Designing a nanobody against a Butyrivibrio DUF1934 protein

The target is a DUF1934 domain-containing protein from Butyrivibrio.

Target sequence: MEKKANITVIGIHDRGESSPDTIESKGTCTWDVTDDGTNVIKGDEAKDESGEMVTTSFRITPTRIKMVRKGSFASVMVFEKGVDHVSTYNTPYGAMDMKVKTDILEVTEEKDHLCAHVKYVLEMDGQVTSNSDIKIDIESI

Starting nanobody, numbered sequentially along the chain: QVQLQESGGGLVQAGGSLRLSCAASGSIAGVDFITWYRQAPGKQREWVATMFMFGARKYASSVEGRFTLSRDNAKNTVYLQMNSLKPEDTAVYYCNLGKRGTEYWGQGTQVTVSS

Folding the sequences together gives this model.
Amino acid sequence: MEKKANITVIGIHDRGESSPDTIESKGTCTWDVTDDGTNVIKGDEAKDESGEMVTTSFRITPTRIKMVRKGSFASVMVFEKGVDHVSTYNTPYGAMDMKVKTDILEVTEEKDHLCAHVKYVLEMDGQVTSNSDIKIDIESI
Amino acid sequence: QVQLQESGGGLVQAGGSLRLSCAASGSIAGVDFITWYRQAPGKQREWVATMFMFGARKYASSVEGRFTLSRDNAKNTVYLQMNSLKPEDTAVYYCNLGKRGTEYWGQGTQVTVSS
């Protein structure tokens, strides 16, 4: 059964510069659980300043998280411990191979609360570009 | 609104080096890209280099190996280190930043490379 929820995503990204990038996103989403137990999280659609629709969605299980961002700089990341996932990051300046290497994936599923914690290494075109730590917190309204 | 201010331009002998700075009035965390362009008199604006949100960097073939992007998040500043400068690098250099679908531009800094 689909329900409304609050979502907070906090990311700390160490890109080899003097200080990490810390990014916090808060909003609302829909939360649905499929017959096989997959949590499907769809963020509310928003327009960016150019008028293009931007959405982020997640498919979350205890062992695997798929994160999809749609918009001008669309991306797909799959997190799964022990499995390297490859995708393409498309930009107006060309395409780059993206590889996600997941070190930690922890998911806590409760009646009205879903939490995920992911630590990973990101490679772009074969070069490590980020060591990242993200936390996803979803709480039904 | 993000305001961008370039600095570090000037006159340099061929073979020399300059470091350009692009200081932003707000946080550069979470921007989609930060790009340097250049424009010589009577020519179209030319892409030089881009730093992307996931940390990847790309360079025009004419500057690859000579120019290097870096950033200082605490100062909200991006740098373009320009080594082995050539007279052909003479141009006004512009910083461009994309955030949430909006692009912001600086006013430019002049780089002149003498032979």
């Amino acid at each position: 059964m689909e329900k409304k929820a609050n979502i907070t995503v906090i990311g700390i990204h160490d890109r080899g510069e003097s200080s990490p990038d810390t990014i916090e996103s808060k909003g609302t989403c829909t939360w649905d659980v499929t017959d096989d137990g997959t949590n499907v999280i769809k963020g509310d659609e928003a327009k960016d300043e150019s008028g293009e629709m931007v959405t982020t969605s997640f498919r979350i299980t205890p062992t695997r998280i798929k994160m999809v961002r749609k918009g001008s700089f669309a991306s797909v990341m799959v997190f799964e411990k022990g499995v390297d996932h490859v995708s393409t990051y498309n930009t107006p300046y060309g395409a780059m191979d993206m590889k996600v290497k997941t070190d930690i994936l922890e998911v806590t599923e409760e009646k009205d609360h879903l939490c995920a914690h992911v630590k990973y290494v990101l490679e772009m075109d074969g070069q490590v570009t980020s060591n990242s730590d993200i936390k996803i917190d979803i709480e039904s309204i | 609104q993000v305001q961008l201010q370039e600095s570090g331009g000037g006159l340099v002998q061929a073979g020399g080096s300059l470091r350009l700075s692009c200081a932003a009035s707000g946080s550069i965390a979470g921007v989609d890209f930060i790009t340097w362009y250049r424009q010589a008199p009577g020519k179209q604006r030319e892409w030089v280099a881009t730093m992307f949100m996931f940390g990847a960097r790309k360079y025009a073939s004419s500057v690859e190996g000579r120019f290097t992007l870096s950033r200082d998040n605490a100062k909200n500043t991006v740098y373009l280190q320009m080594n082995s400068l050539k007279p052909e690098d003479t141009a006004v250099y512009y910083c461009n930043l994309g955030k949430r679908g909006t692009e912001y531009w600086g006013q430019g800094t002049q780089v002149t490379v003498s032979s």

All structures and effects on binding here come from computation, not experiment.

1. Q: What does R100K+G101F, in CDR3, do to the starting nanobody? A: Binding is predicted to stay about the same, so the starting design remains the parent, the best so far. Lys100 gives up arginine's glancing contact with target Asp48, while Phe101 reaches target Ala46 and Val54. Packing lost elsewhere, against target Phe73 and Ser75, may offset that gain.

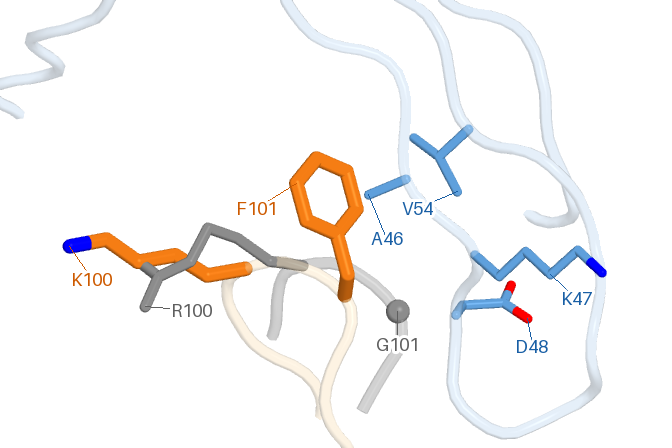
R100K+G101F near target Ala46, Asp48 and Val54, with the parent overlaid on the new pose (old side chains gray, new orange, target blue). Here and below, any dashes link polar atoms that lie close in one sampled model; the text counts only contacts that most of the models share.

2. Q: How does F54Y+G55V fare in CDR2? A: It is predicted to impair binding severely. The parent's Phe54 sits in a largely hydrophobic pocket of target Ser75, Met77, Tyr89, Met98 and Leu122, and its Gly55 grazes target Arg15 and Thr129. A buried hydroxyl or crowding by valine could be costly, but the mutant has no reliable pose to check.

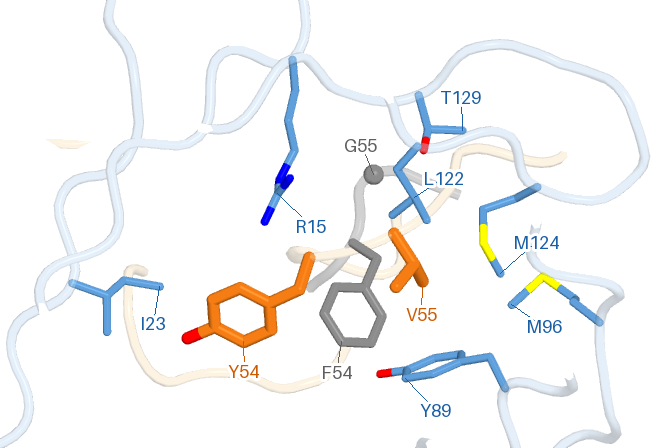
F54Y+G55V amid target Arg15, Tyr89, Leu122 and Thr129.

3. Q: What follows from D32F+K58Y+T102N, one mutation in each CDR? A: The set is predicted to destabilize the complex greatly. It replaces Asp32, which pairs with target Arg69, along with Lys58 and Thr102, which rest against target Met96 and Glu49 respectively. The mutant cannot be placed with confidence, leaving the cause open.

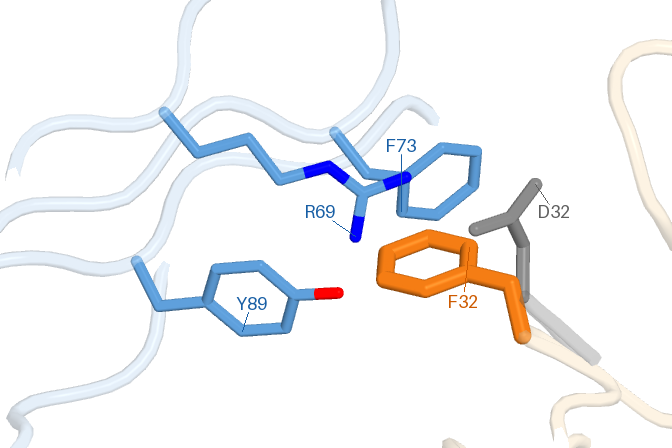
D32F overlaid on the parent's pose, near target Arg69, Phe73 and Tyr89.

4. Q: Does A56G+K99R+G101N, across CDR2 and CDR3, change binding? A: Little change is predicted. Gly56 loses most of alanine's contact with target Met96 and Met124, while Asn101 gains a hydrogen bond to target Ser72. Binder position 99 finds no lasting partner with either side chain. The parent stays.

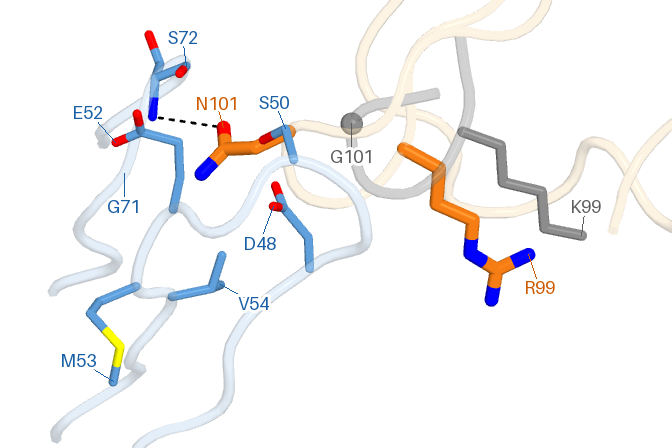
G101N+K99R with target Asp48, Ser50, Glu52 and Ser72.

5. Q: What about A29K+T50I+M53E+R100N, spanning all three CDRs? A: Predicted binding is roughly level, and the parent is kept. Glu53 turns methionine's packing against target Arg69 into a salt bridge, Lys29 meets target Asp21, and Ile50 retains threonine's contact with target Tyr93. Asn100 has no steady partner. Binder Arg71 now approaches target Arg15, a repulsion that may cancel any benefit.

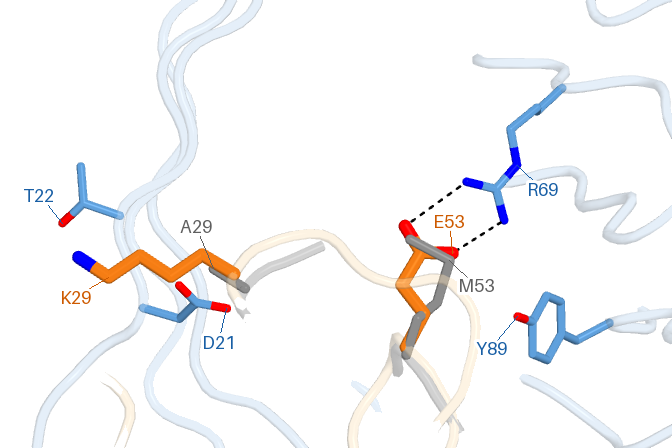
M53E+A29K near target Asp21, Thr22 and Arg69.

6. Q: How does A29I+F33Y+M53R+R100S compare with the parent? A: It is predicted to bind about equally well and is not adopted. In CDR1, Ile29 reaches target Ile23, and Tyr33 touches target Tyr93 as well as Phe73. Ser100 makes only faint contacts. Arg53 puts a positive charge beside target Arg69, perhaps offsetting the added packing.

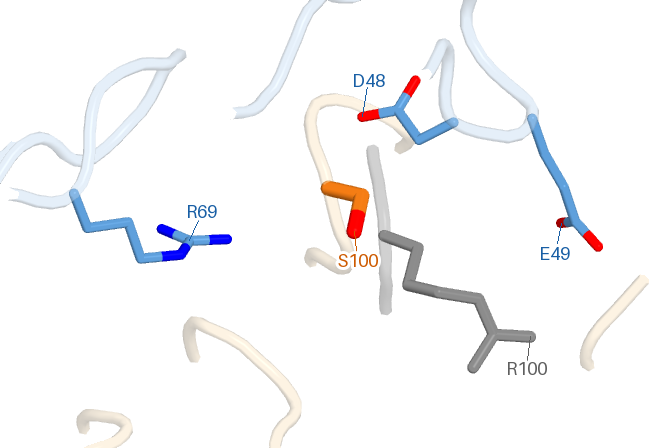
R100S beside target Asp48, Glu49 and Arg69.

7. Q: What happens with D32N+T50F+A56G, in CDR1 and CDR2? A: This mutant is predicted to improve binding and becomes the parent. Where Thr50 met only target Tyr93, the broader Phe50 covers target Thr91, Tyr93 and Met96. That hydrophobic packing plausibly outweighs Asn32's loss of the salt bridge to target Arg69 and Gly56's lighter contacts, though no mutation is tested alone.

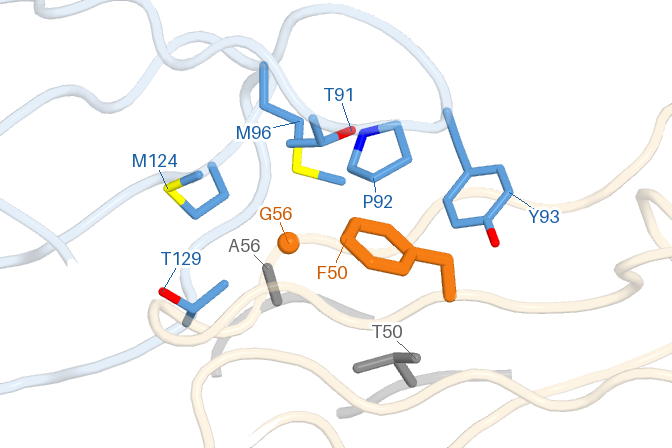
T50F+A56G with target Thr91, Tyr93, Met96 and Met124.

8. Q: How does this parent respond to F54L+R57Y+R100E? A: The mutations are predicted to impair binding sharply, and no dependable pose emerges. Leu54 may underfill the pocket that phenylalanine occupies, and Tyr57 cannot keep arginine's salt bridge to target Glu17. Glu100 also puts an acid where arginine lay against target Glu52.

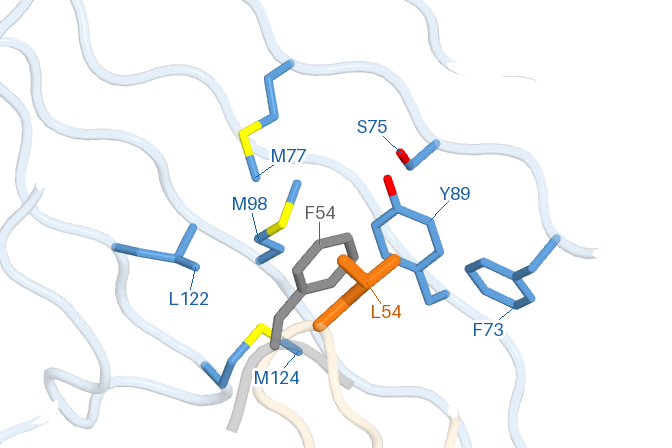
F54L overlaid on the parent's pose, among target Met77, Tyr89, Met98 and Leu122.

9. Q: What is the effect of F52V+R57K+K58L+R100Y, mostly in CDR2? A: It is predicted to destabilize the complex severely. The parent's Phe52 contacts target Phe73, Tyr89, Thr91, Met96 and Met124, and its Lys58 bonds to target Asp125 and the Ala95 backbone. Valine's shorter reach and leucine's lack of charge are plausible causes, but the mutant's placement is uncertain.

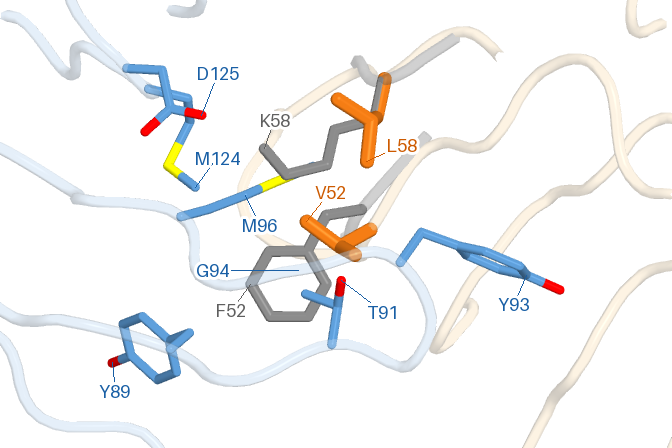
K58L+F52V overlaid on the parent's pose, near target Tyr89, Met96 and Asp125.

10. Q: What do A29I+G101N, each seen earlier, do together? A: The pair is predicted to stabilize the complex and is carried forward. Ile29 lies against target Ile23, where alanine had no lasting contact. Asn101 has no steady partner here, whereas glycine brushed target Ser72, so the new hydrophobic contact seems the likelier explanation.

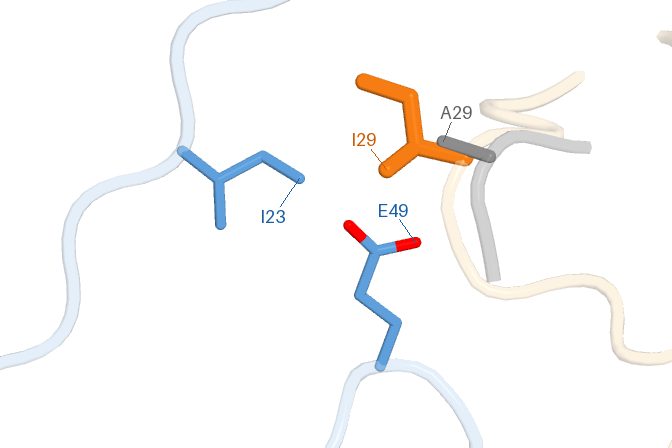
A29I with target Ile23 and Glu49.

11. Q: Where does G30L+M53E+K99R+R100S lead? A: It is predicted to improve binding, making it the next parent. In CDR1, Leu30 adds packing against target Ile23 that glycine lacked. Glu53 trades methionine's contact with target Phe73 for a salt bridge to Arg69. In CDR3, position 99 shifts from target Ser50 to a salt bridge with Glu49, and Ser100 adds hydrogen bonds to target Asp48 and Glu52. Any of the four may contribute.

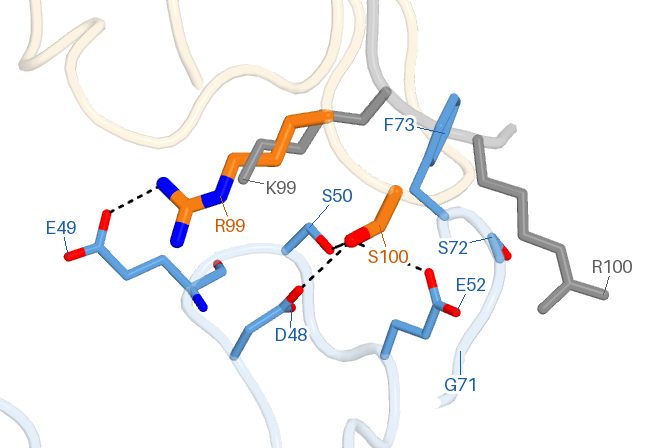
R100S+K99R facing target Asp48, Glu49 and Glu52.

12. Q: How does F54R+G56Q+R99K+S100G turn out? A: It is predicted to impair binding greatly, with no trustworthy pose. Arg54 would bring a charge to the target's hydrophobic pocket, and Gln56 adds bulk near target Met96 and Met124. Gly100 also lacks serine's hydroxyl for bonding to target Asp48 and Glu52.

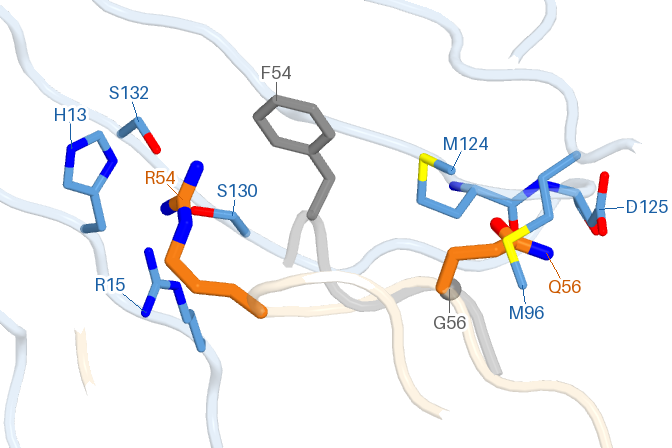
F54R+G56Q overlaid on the parent's pose, near target His13, Arg15 and Met124.

13. Q: And G55N+G56S+S100F, in CDR2 and CDR3? A: These mutations are predicted to destabilize the complex markedly. The parent's two glycines skim target Met124 and Thr129 and may permit a tight turn. Phe100 replaces a hydrogen-bonding residue with a large ring beside the target's acids. Without a credible pose, both explanations remain guesses.

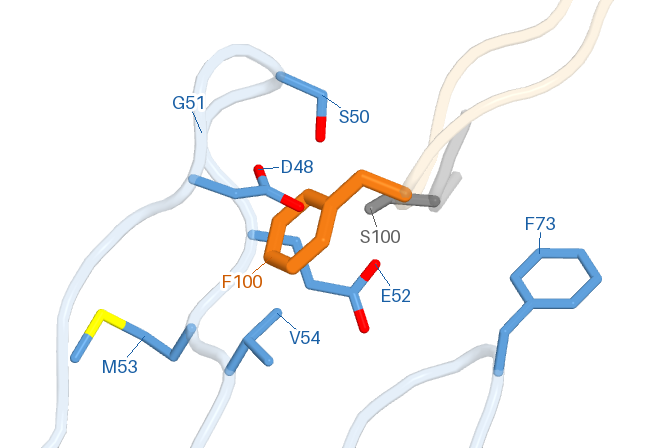
S100F overlaid on the parent's pose, near target Asp48, Glu52 and Phe73.

14. Q: What comes of L30N+N32Q+F50M+F52W, in CDR1 and CDR2? A: The combination is predicted to impair binding heavily. Asn30 loses target Ile23, and Met50 keeps only target Tyr93 of phenylalanine's three partners. Gln32 still touches target Phe73, and Trp52 gains a hydrogen bond to target Thr91. However, framework Tyr37 and Trp47 lose contacts with target Tyr93, and binder Lys58 loses its salt bridge, suggesting that the reshaped patch disturbs its neighbours.

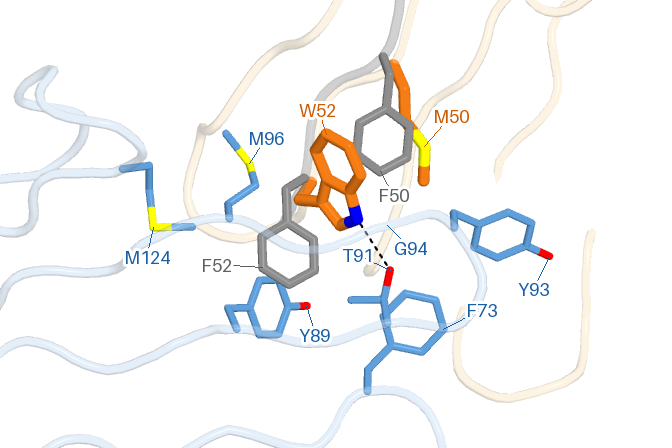
F52W+F50M against target Tyr89, Thr91, Tyr93 and Met96.

15. Q: How does N32I+F52I+R99T+S100G affect the complex? A: It is predicted to destabilize it greatly. Both isoleucines keep their predecessors' partners, though binder Phe54 slips from target Met77. Thr99 loses the salt bridge to target Glu49, and Gly100 the hydrogen bonds to target Asp48 and Glu52, which points tentatively to CDR3.

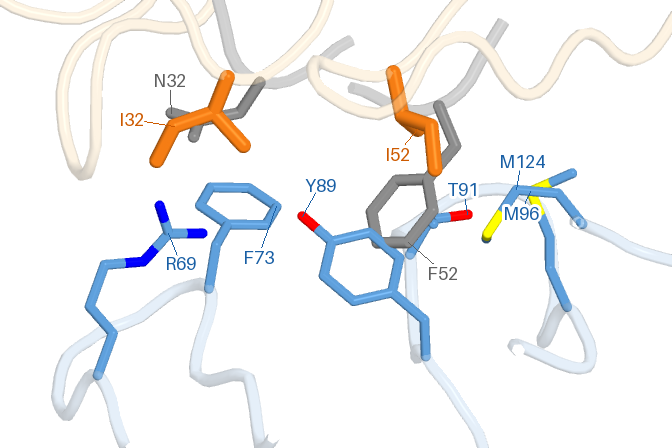
F52I+N32I with target Phe73, Tyr89, Met96 and Met124.

16. Q: What does L30I+F50W+F54W+K58E do? A: It is predicted to impair binding severely, and its pose is unresolved. Tryptophans may be too large for the sites that the two CDR2 phenylalanines fill. Glu58 also reverses the charge that paired with target Asp125.

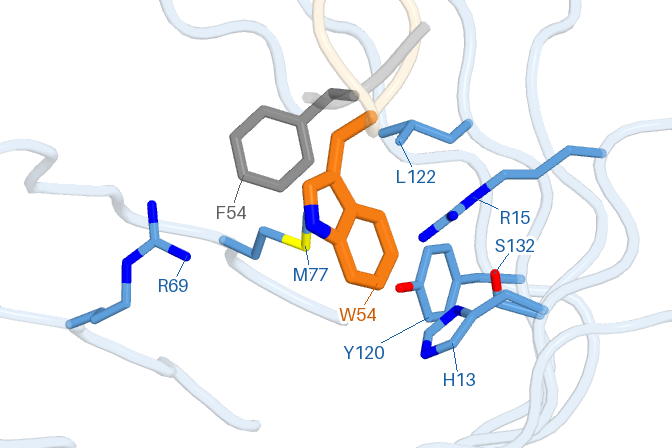
F54W overlaid on the parent's pose, near target Met77, Tyr120 and Leu122.

17. Q: How does I29V+F50I+M51K+G55S fare? A: This mutant is predicted to destabilize the complex sharply. Val29 and Ile50 shrink side chains that cover target Ile23 and Tyr93 respectively, while Lys51 and Ser55 alter CDR2 positions with only marginal contacts. Lost packing or a changed loop shape could be responsible, but no reliable pose distinguishes them.

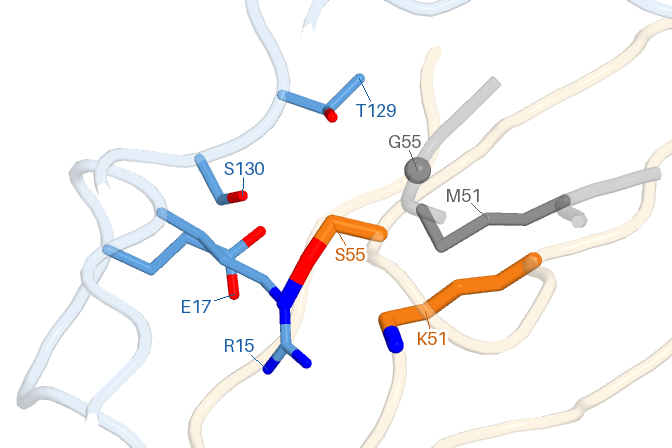
G55S+M51K near target Arg15, Glu17 and Thr129.

18. Q: What happens with E53W+F54W, side by side in CDR2? A: The pair is predicted to impair binding, and the nanobody docks differently. Trp53 packs against target Met67 and Arg69 and hydrogen-bonds to Ser75, but the salt bridge is gone. Trp54 keeps only target Met77 from the old pocket, reaching Val9, His13, Met67 and Ile134 instead. The two large rings probably do not fit the parent's arrangement.

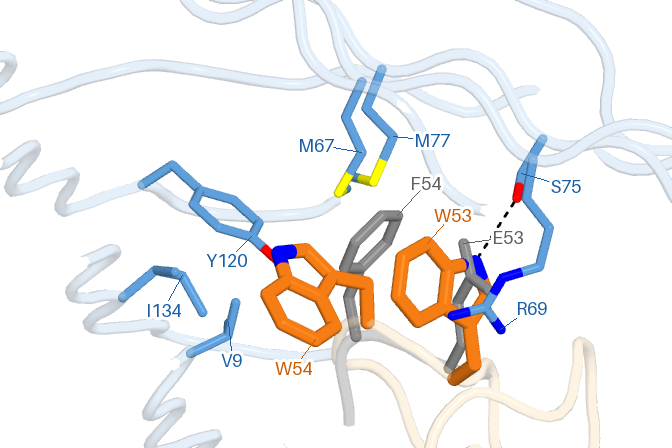
E53W+F54W near target Val9, Met67, Arg69 and Met77, with the parent overlaid on the new pose.

The best design is mutant 11, which is predicted to bind far better than the start and carries A29I+G30L+D32N+T50F+M53E+A56G+K99R+R100S+G101N.

Final sequence: QVQLQESGGGLVQAGGSLRLSCAASGSIILVNFITWYRQAPGKQREWVAFMFEFGGRKYASSVEGRFTLSRDNAKNTVYLQMNSLKPEDTAVYYCNLGRSNTEYWGQGTQVTVSS

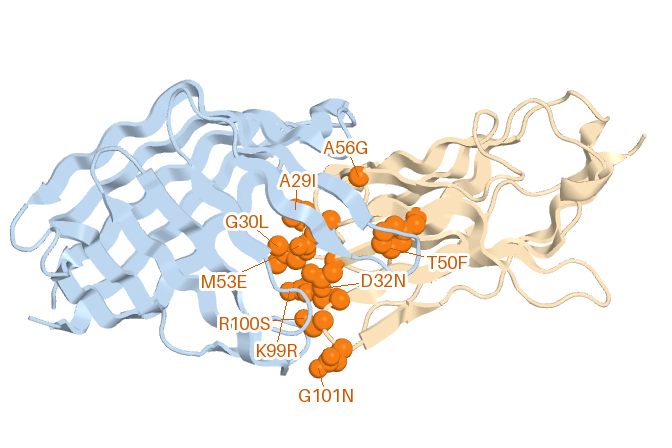
The final complex, with the target pale blue, the binder pale orange and side chains that differ from the start as orange spheres.

The predictions favor an aromatic core in CDR2: Phe54 in the target's Met77, Tyr89, Met98 and Leu122 pocket, Phe52 against target Tyr89, Met96 and Met124, and Phe50 joining framework Tyr37 and Trp47 around target Tyr93. In CDR1, they favor aliphatic side chains at 29 and 30 to cover target Ile23, with binder Asn32 and Phe33 against target Phe73.

Around this core, they favor complementary charges: binder Glu53, Lys58 and Arg99 pair with target Arg69, Asp125 and Glu49 respectively. Small polar residues complete CDR3, with Ser100 bonding to target Asp48 and Glu52 and, in the final model, Asn101 to target Ser72.

They disfavor replacing binder Phe52, Phe54, Gly55 or Lys58, or stripping the polar contacts from positions 99 and 100, since every mutant that does so is predicted to impair binding. Because the mutations always come in groups, these preferences are firmer for the combinations than for any single residue.